# Designing a minibinder for an Ideonella thioredoxin family protein

How can a small helical protein grip a surface made largely of loops? The site on this target, a thioredoxin family protein from Ideonella, mixes aromatic rings and prolines with acidic side chains and exposed backbone. A binder must cover the nonpolar groups while compensating any polar group that it cuts off from water.

Target: MSTAESSPSSSPALLLACLCAAWCPTCVSYQEAFQALAAQHPEARLVWIDIEDHADALEAGDEDIPDIENFPTLLLLRDGQAVFHGTVLPHAQVAERLLQQAPSLRPLADASVRALARAVAGLAADPALDMG

Starting binder: MSEEEKEYYRRLREIIIEAFEKMKKALEEAGKESYNEMISLLELHINMLKGYSDEETKKYVKHSLPTFLEQMIEELKNQ

Modelled complex:
Amino acid sequence: MSTAESSPSSSPALLLACLCAAWCPTCVSYQEAFQALAAQHPEARLVWIDIEDHADALEAGDEDIPDIENFPTLLLLRDGQAVFHGTVLPHAQVAERLLQQAPSLRPLADASVRALARAVAGLAADPALDMG
Amino acid sequence: MSEEEKEYYRRLREIIIEAFEKMKKALEEAGKESYNEMISLLELHINMLKGYSDEETKKYVKHSLPTFLEQMIEELKNQ
């Protein structure tokens, strides 16, 4: 259909990734809250990505990805496109607000963030990373 | 990591553990139930730091500590 904007009632496919590390105590404590949020939001896929365990897969593409400066870092994909990337306070309500705002967020233009989104989407093909 | 850098992070790890133990003690002595989650988080951070290598300490200081301090500040402000 050439008028795709005429279907406002369809829900976008949402994937929320938490990028973390097992050595990080903030990640250890946040993971439980993130898992509980996944149970409350079956309309979205919430995935947990240890960036050290998955370093090779995250860096496999030809494009540079952003350095993860602080933990936790969230990446939100709407219909496969990154619409949020950044360090957040480790509260479930921050991630929940992002899920609720996702239909109104604009795709991010930064090439490195888009490369990260492609790498994360590829990893998420493995359901073992799902928190729900 | 150089030997000088290892010594720096070993000392810093000890300082951070001491600071967190003092903060935990102060919150415990205040006795408010609203502090219990902060006390548990401090305990988690202390226990993990005690087992860290110097390289893990460097990662923690650079990539975890700033967010944890922001979390503690925000939670104290909400008291």

Each design makes changes to the template, the best binder so far. All structures here are computer models, and all effects on binding are predicted from them, not measured.

## 1. L44N + E74Q

Binder L44, in helix 2, rests against target P25, V28 and S29, while E74, in helix 3, grazes target L89. This design is less likely to bind, by the model, and the start remains the template. No reliable pose emerges. A polar amide probably covers proline and valine poorly, though E74Q may contribute.

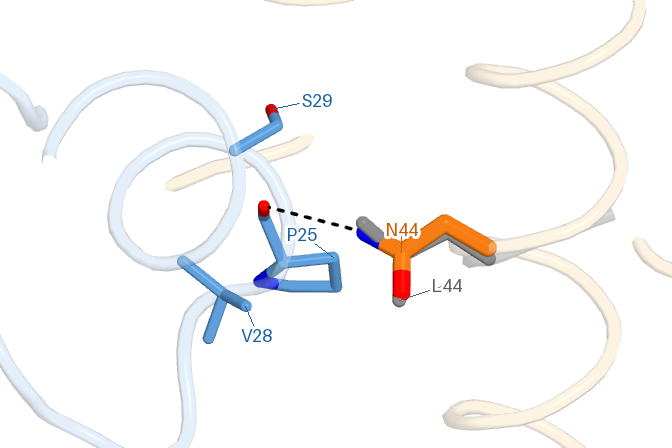
L44N beside target P25, V28 and S29, with the old side chain gray, the new one orange and target residues blue. These views use one predicted model apiece and draw its polar contacts as dashes; the text goes by what most predictions agree on, which may be fewer bonds.

## 2. K59Y + Y60V

In helix 3, K59 lies against target W23 and forms a salt bridge with target E52; Y60 contacts target P25. The model makes binding far less likely and cannot place the binder confidently. Tyrosine lacks lysine's charge and valine lacks tyrosine's reach, so either change could be responsible.

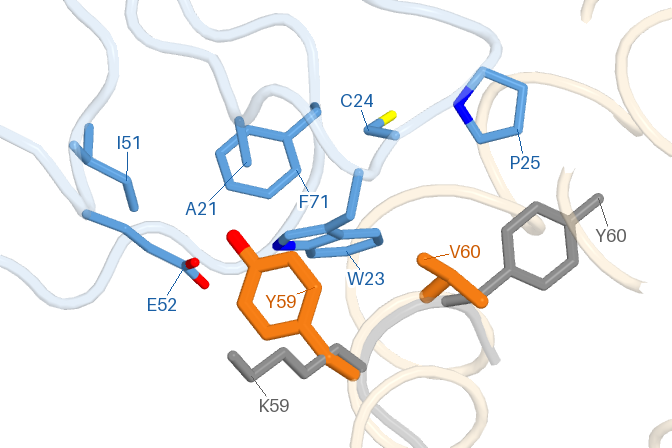
K59Y + Y60V laid onto the template's pose, near target W23, P25 and E52.

## 3. Y52F + S64W

Y52, in a binder loop, hydrogen-bonds to the backbone of target W23. S64, in helix 3, brushes target W23 through T26, and N70. Predicted binding becomes far less likely, with no dependable pose. Phenylalanine lacks the hydrogen-bonding hydroxyl, and tryptophan may be too large for serine's space.

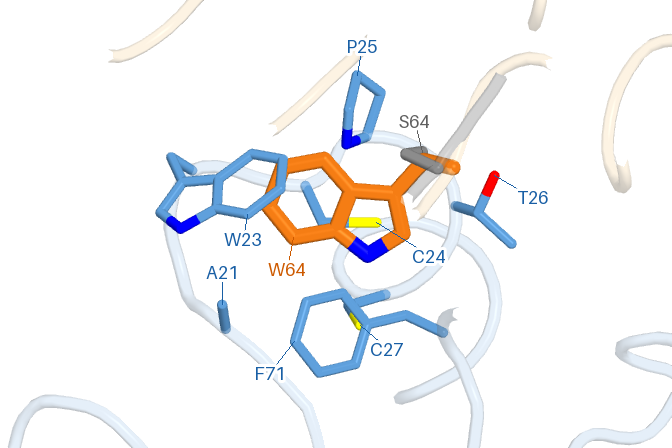
S64W laid onto the template's pose, among target W23, C24, P25 and T26.

## 4. K59R + H63F

Binder K59 pairs with target E52. H63, in helix 3, contacts target E69 and F71, hydrogen-bonding to the former's backbone by its side chain and to the latter's by its main chain. By the model, this design is far less likely to bind, and its placement is uncertain. Arginine keeps the charge but alters the shape, while phenylalanine cannot make histidine's side-chain bond; either could matter.

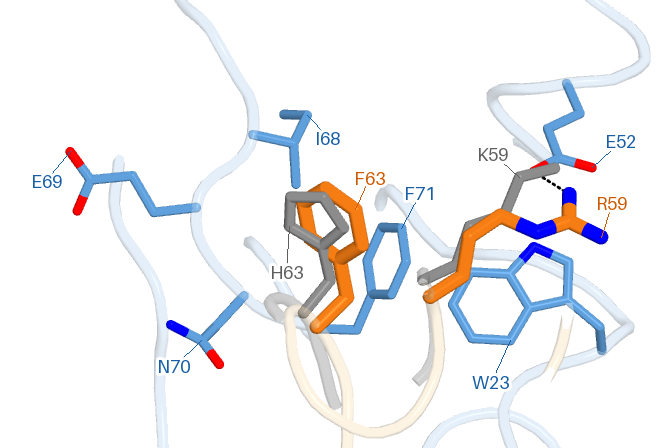
K59R + H63F with target W23, E52, E69 and F71.

## 5. E56I + Q71F

Both positions lie in helix 3, where E56 has no stable target contact and Q71 touches target P90. The design is far more likely to bind, by the model, and becomes the template. I56 now meets target W23, and the binder's F71 reaches target P90 and H91. Both add nonpolar surface against rings, a plausible benefit that this pair alone cannot apportion.

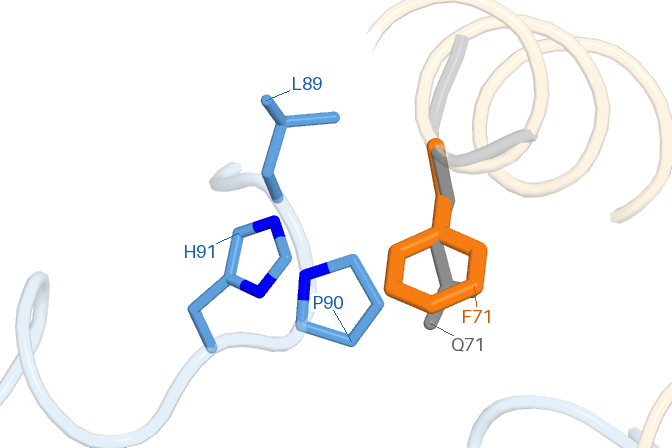
Q71F beside target L89, P90 and H91.

## 6. H45R + E75R

H45, in helix 2, sits against target P25; E75, in helix 3, skims target H91. Binding is far less likely in the model, which finds no convincing pose. Arginine may fit the proline less well than histidine does, or the added positive charge may be unwelcome.

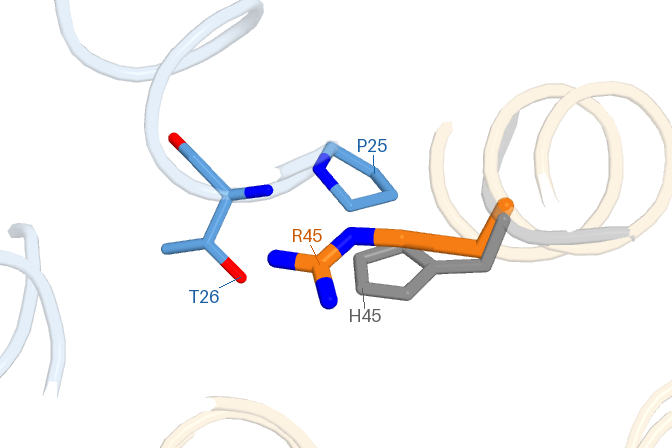
H45R laid onto the template's pose, near target P25 and T26.

## 7. M48L + E70S

M48, in helix 2, spans target W23, P25 and V28, and E70, in helix 3, leans on target L89. The model rates this design far less likely to bind.

L48 retains only target P25, and S70 has no lasting contact. Binder Y52 gains packing against target W23, but binder S64 loses it, and binder H63 loses its packing and main-chain bond with target F71. Shorter side chains seem to loosen the wider interface, even though leucine is as nonpolar as methionine.

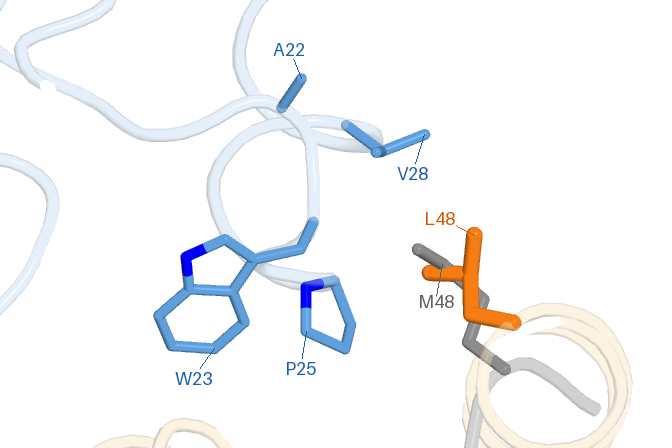
M48L with target A22, W23, P25 and V28.

## 8. L12I + F71Q

L12, in helix 1, makes no consistent target contact, while the binder's F71 covers target P90 and H91. This design is more likely to bind, by the model, and takes over as the template.

I12 also stays off the target, the restored Q71 touches only target P90, and binder S64 loses contact with target C24. These contacts do not explain the gain. The phenylalanine is evidently dispensable here, which points to E56I as the useful change in design 5.

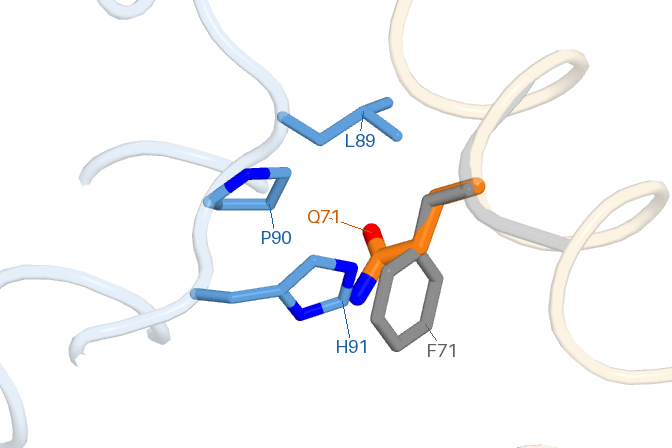
F71Q beside target L89, P90 and H91.

## 9. F68R + Q71E

In helix 3, F68 lightly touches target T26 and Q71 meets target P90. The prediction is that binding is less likely. R68 still only grazes target T26, while E71 reaches target P90 and H91. The contacts offer no clear cause, though both new charges may be costly to shield from water.

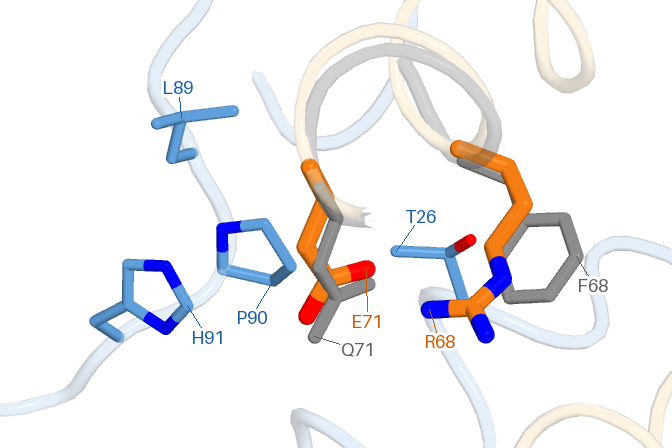
F68R + Q71E with target T26, L89, P90 and H91.

## 10. H63Y + F68Q

In this template, binder H63 hydrogen-bonds to the backbones of target I68, E69 and F71, and binder F68 skims target T26. The design is far less likely to bind, according to the model.

Y63 merely brushes target E69 and N70, without histidine's hydrogen bonds. Binder Q68 gains a bond to target T26, but binder E70 leaves target L89. As with phenylalanine in design 4, a larger ring may fit poorly against this loop.

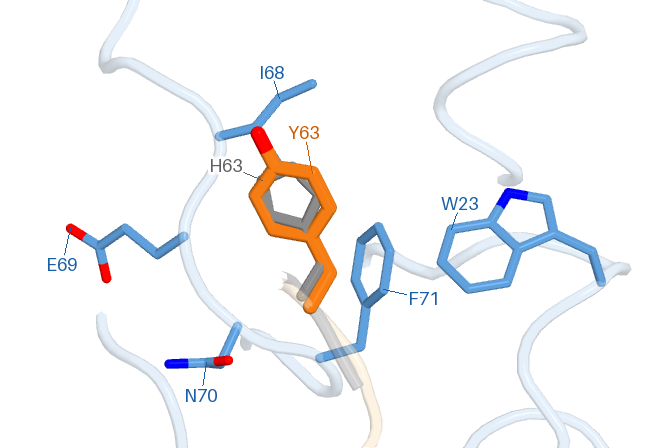
H63Y with target W23, I68, E69, N70 and F71.

## 11. H45W + E75H

Binder H45 contacts target P25, and binder E75 lies at the fringe of target H91. By the model, binding is far less likely, and no trustworthy pose results. Rings often stack well on proline, but tryptophan may be too bulky here. As in design 6, both positions change, so the cause stays open.

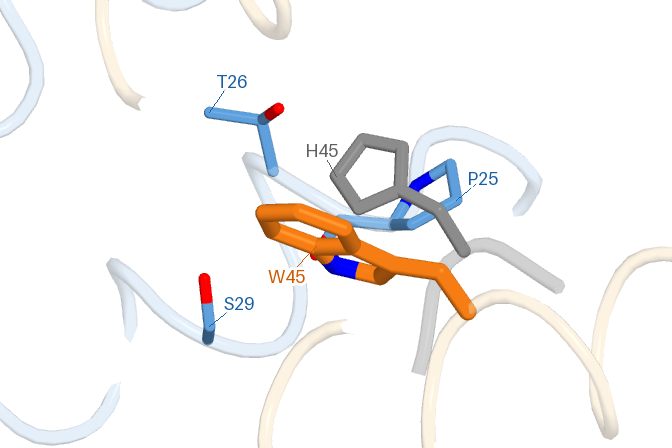
H45W near target P25, T26 and S29.

## 12. Y52A + I56Q

Both binder residues engage target W23, Y52 by a hydrogen bond to its backbone and I56 by nonpolar contact. This design comes out far less likely to bind in the model, with its position unresolved. Alanine cannot supply that bond and glutamine is polar, so the hold on the tryptophan probably weakens from both positions.

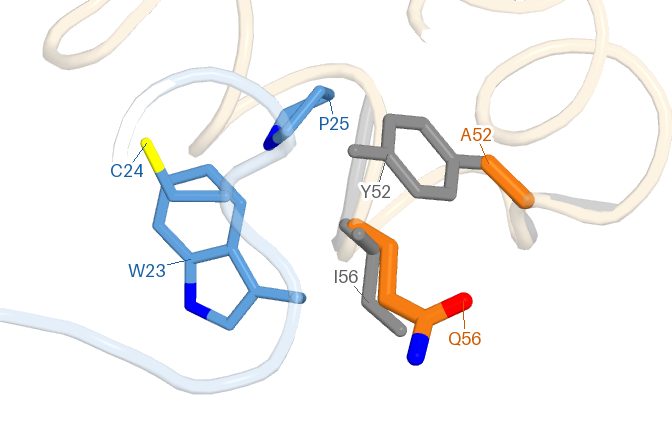
Y52A + I56Q laid onto the template's pose, beside target W23, C24 and P25.

## 13. Y52S + S64E

Binder Y52 bonds to the backbone of target W23, and binder S64 nestles against the same residue. The model judges binding far less likely and settles on no clear pose. Serine keeps a hydroxyl at 52 but probably cannot reach the backbone, while glutamate may be too long for position 64.

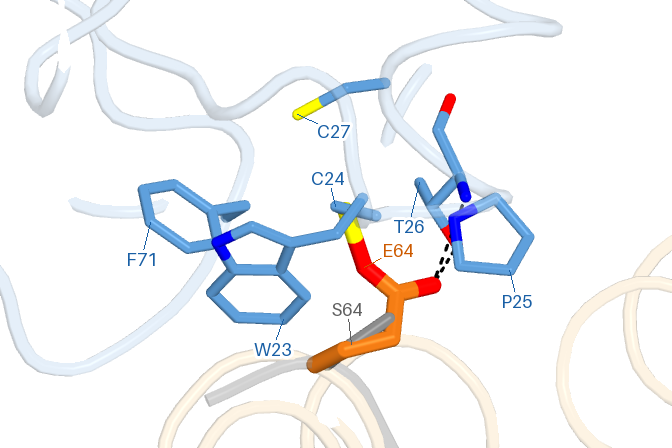
S64E among target W23, C24, P25 and T26.

## 14. H63M + S64D

Binder H63 bonds to the backbone of the target's I68 to F71 loop, and its neighbor S64 touches target W23. The design is more likely to bind, by the model, and is the new template.

M63 gives up histidine's side-chain bonds but keeps the main-chain bond to target F71 and lies against target W23, E69 and F71. D64 contacts target C24 and T26, hydrogen-bonding to the threonine's backbone and side chain. The backbone of binder K62 also gains a bond to target N70.

Flexible methionine may fit where larger rings do not. Aspartate suits the start of a helix, where target T26 sits, because backbone NH groups there need acceptors. Neither change is tested alone, so the credit belongs to the pair.

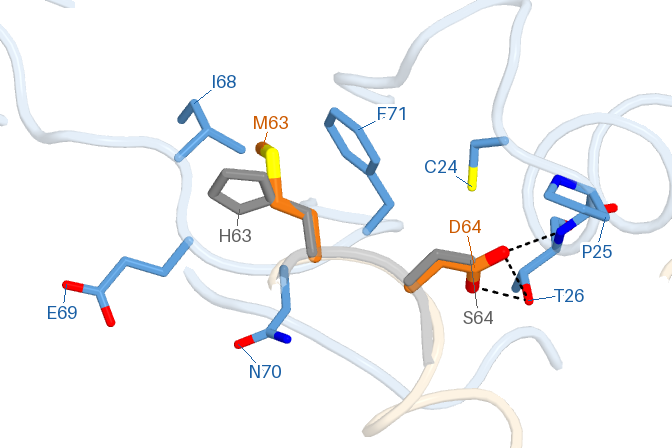
H63M + S64D with target C24, T26, E69, N70 and F71.

## 15. L41I + E74K

L41, in helix 2, grazes target S29, and binder E74 now hydrogen-bonds to target H91. This design is modelled as less likely to bind. I41 has no persistent contact, and K74 rests against target L89 instead. Losing the bond to histidine is a plausible cost, though L41I may share the blame.

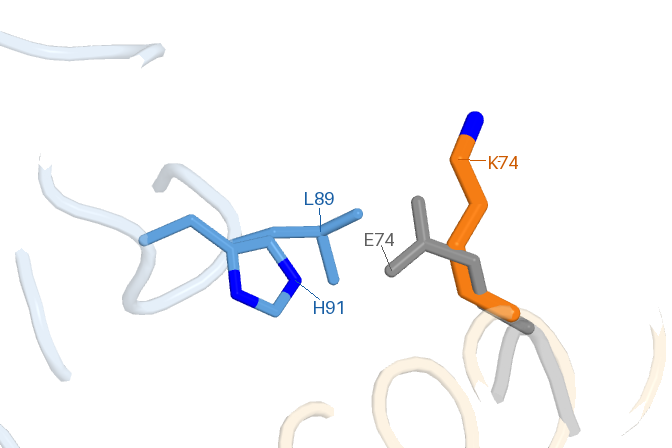
E74K beside target L89 and H91.

## 16. H45I + Y52V

Binder H45 lies against target P25, and binder Y52 bonds to the backbone of target W23. Binding is far less likely by the model, which yields no firm placement. Like every replacement tried at 52, valine lacks a hydroxyl on a long side chain. Isoleucine may also match the proline less well than histidine's flat ring.

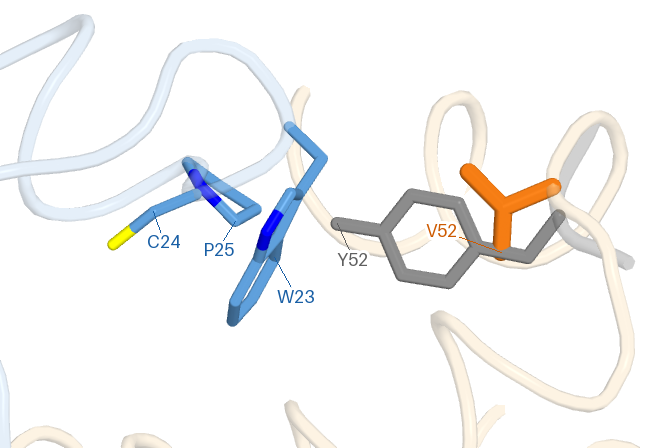
Y52V laid onto the template's pose, near target W23, C24 and P25.

## 17. K59F + D64L

Binder K59 contacts target W23 and E52, while binder D64 hydrogen-bonds to target T26. The model finds this design far less likely to bind and offers no credible pose. These nonpolar side chains can make neither the salt bridge nor the hydrogen bonds, and might bury the target's polar groups without partners.

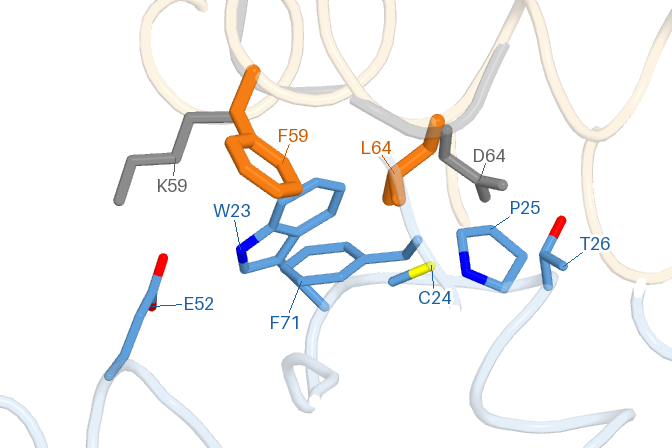
K59F + D64L laid onto the template's pose, with target W23, T26 and E52.

## 18. K59F + E70Q

Binder K59 bridges to target E52 beside W23, and binder E70 touches target L89. Here too the computed result is a design far less likely to bind, without a well-defined pose. E70Q preserves side-chain size, so suspicion falls mainly on K59F. Since the arginine design also fares badly, lysine's shape may matter along with its charge.

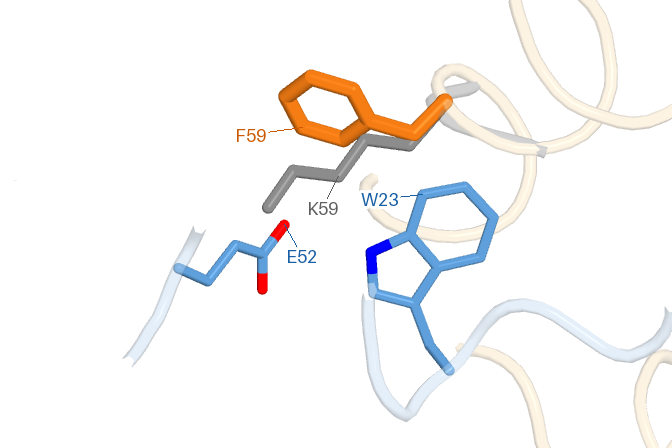
K59F laid onto the template's pose, beside target W23 and E52.

## What this target wants

Design 14 is the best overall, carrying L12I + E56I + H63M + S64D. By the model, it is far more likely to bind than the start, and its interface is predicted with confidence.

Final binder: MSEEEKEYYRRIREIIIEAFEKMKKALEEAGKESYNEMISLLELHINMLKGYSDEITKKYVKMDLPTFLEQMIEELKNQ

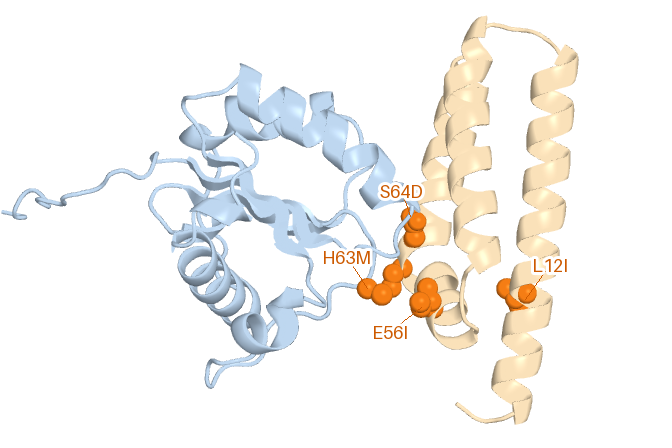
The final complex, with the target pale blue, the binder pale orange and side chains that differ from the start as orange spheres.

The predictions favor close nonpolar cover over target W23, P25 and V28, shared among binder L44, M48, I56, Y60 and M63, with H45 against the proline. Around that patch they favor polar groups of the right reach: binder Y52 for the backbone of target W23, binder K59 for target E52, and a short acceptor, binder D64, for target T26.

Binder K62, M63 and T67 hold the target loop at N70 and F71 through hydrogen bonds involving backbone. At the edge, binder E70, Q71 and E74 meet target L89, P90 and H91 respectively, and need no added aromatic bulk.

Because the changes come in pairs, individual preferences remain inferences. The predictions argue against replacing binder H45, Y52 or K59, shortening positions 48 and 70, putting a larger ring at 63, or placing a long or bulky nonpolar side chain at 64.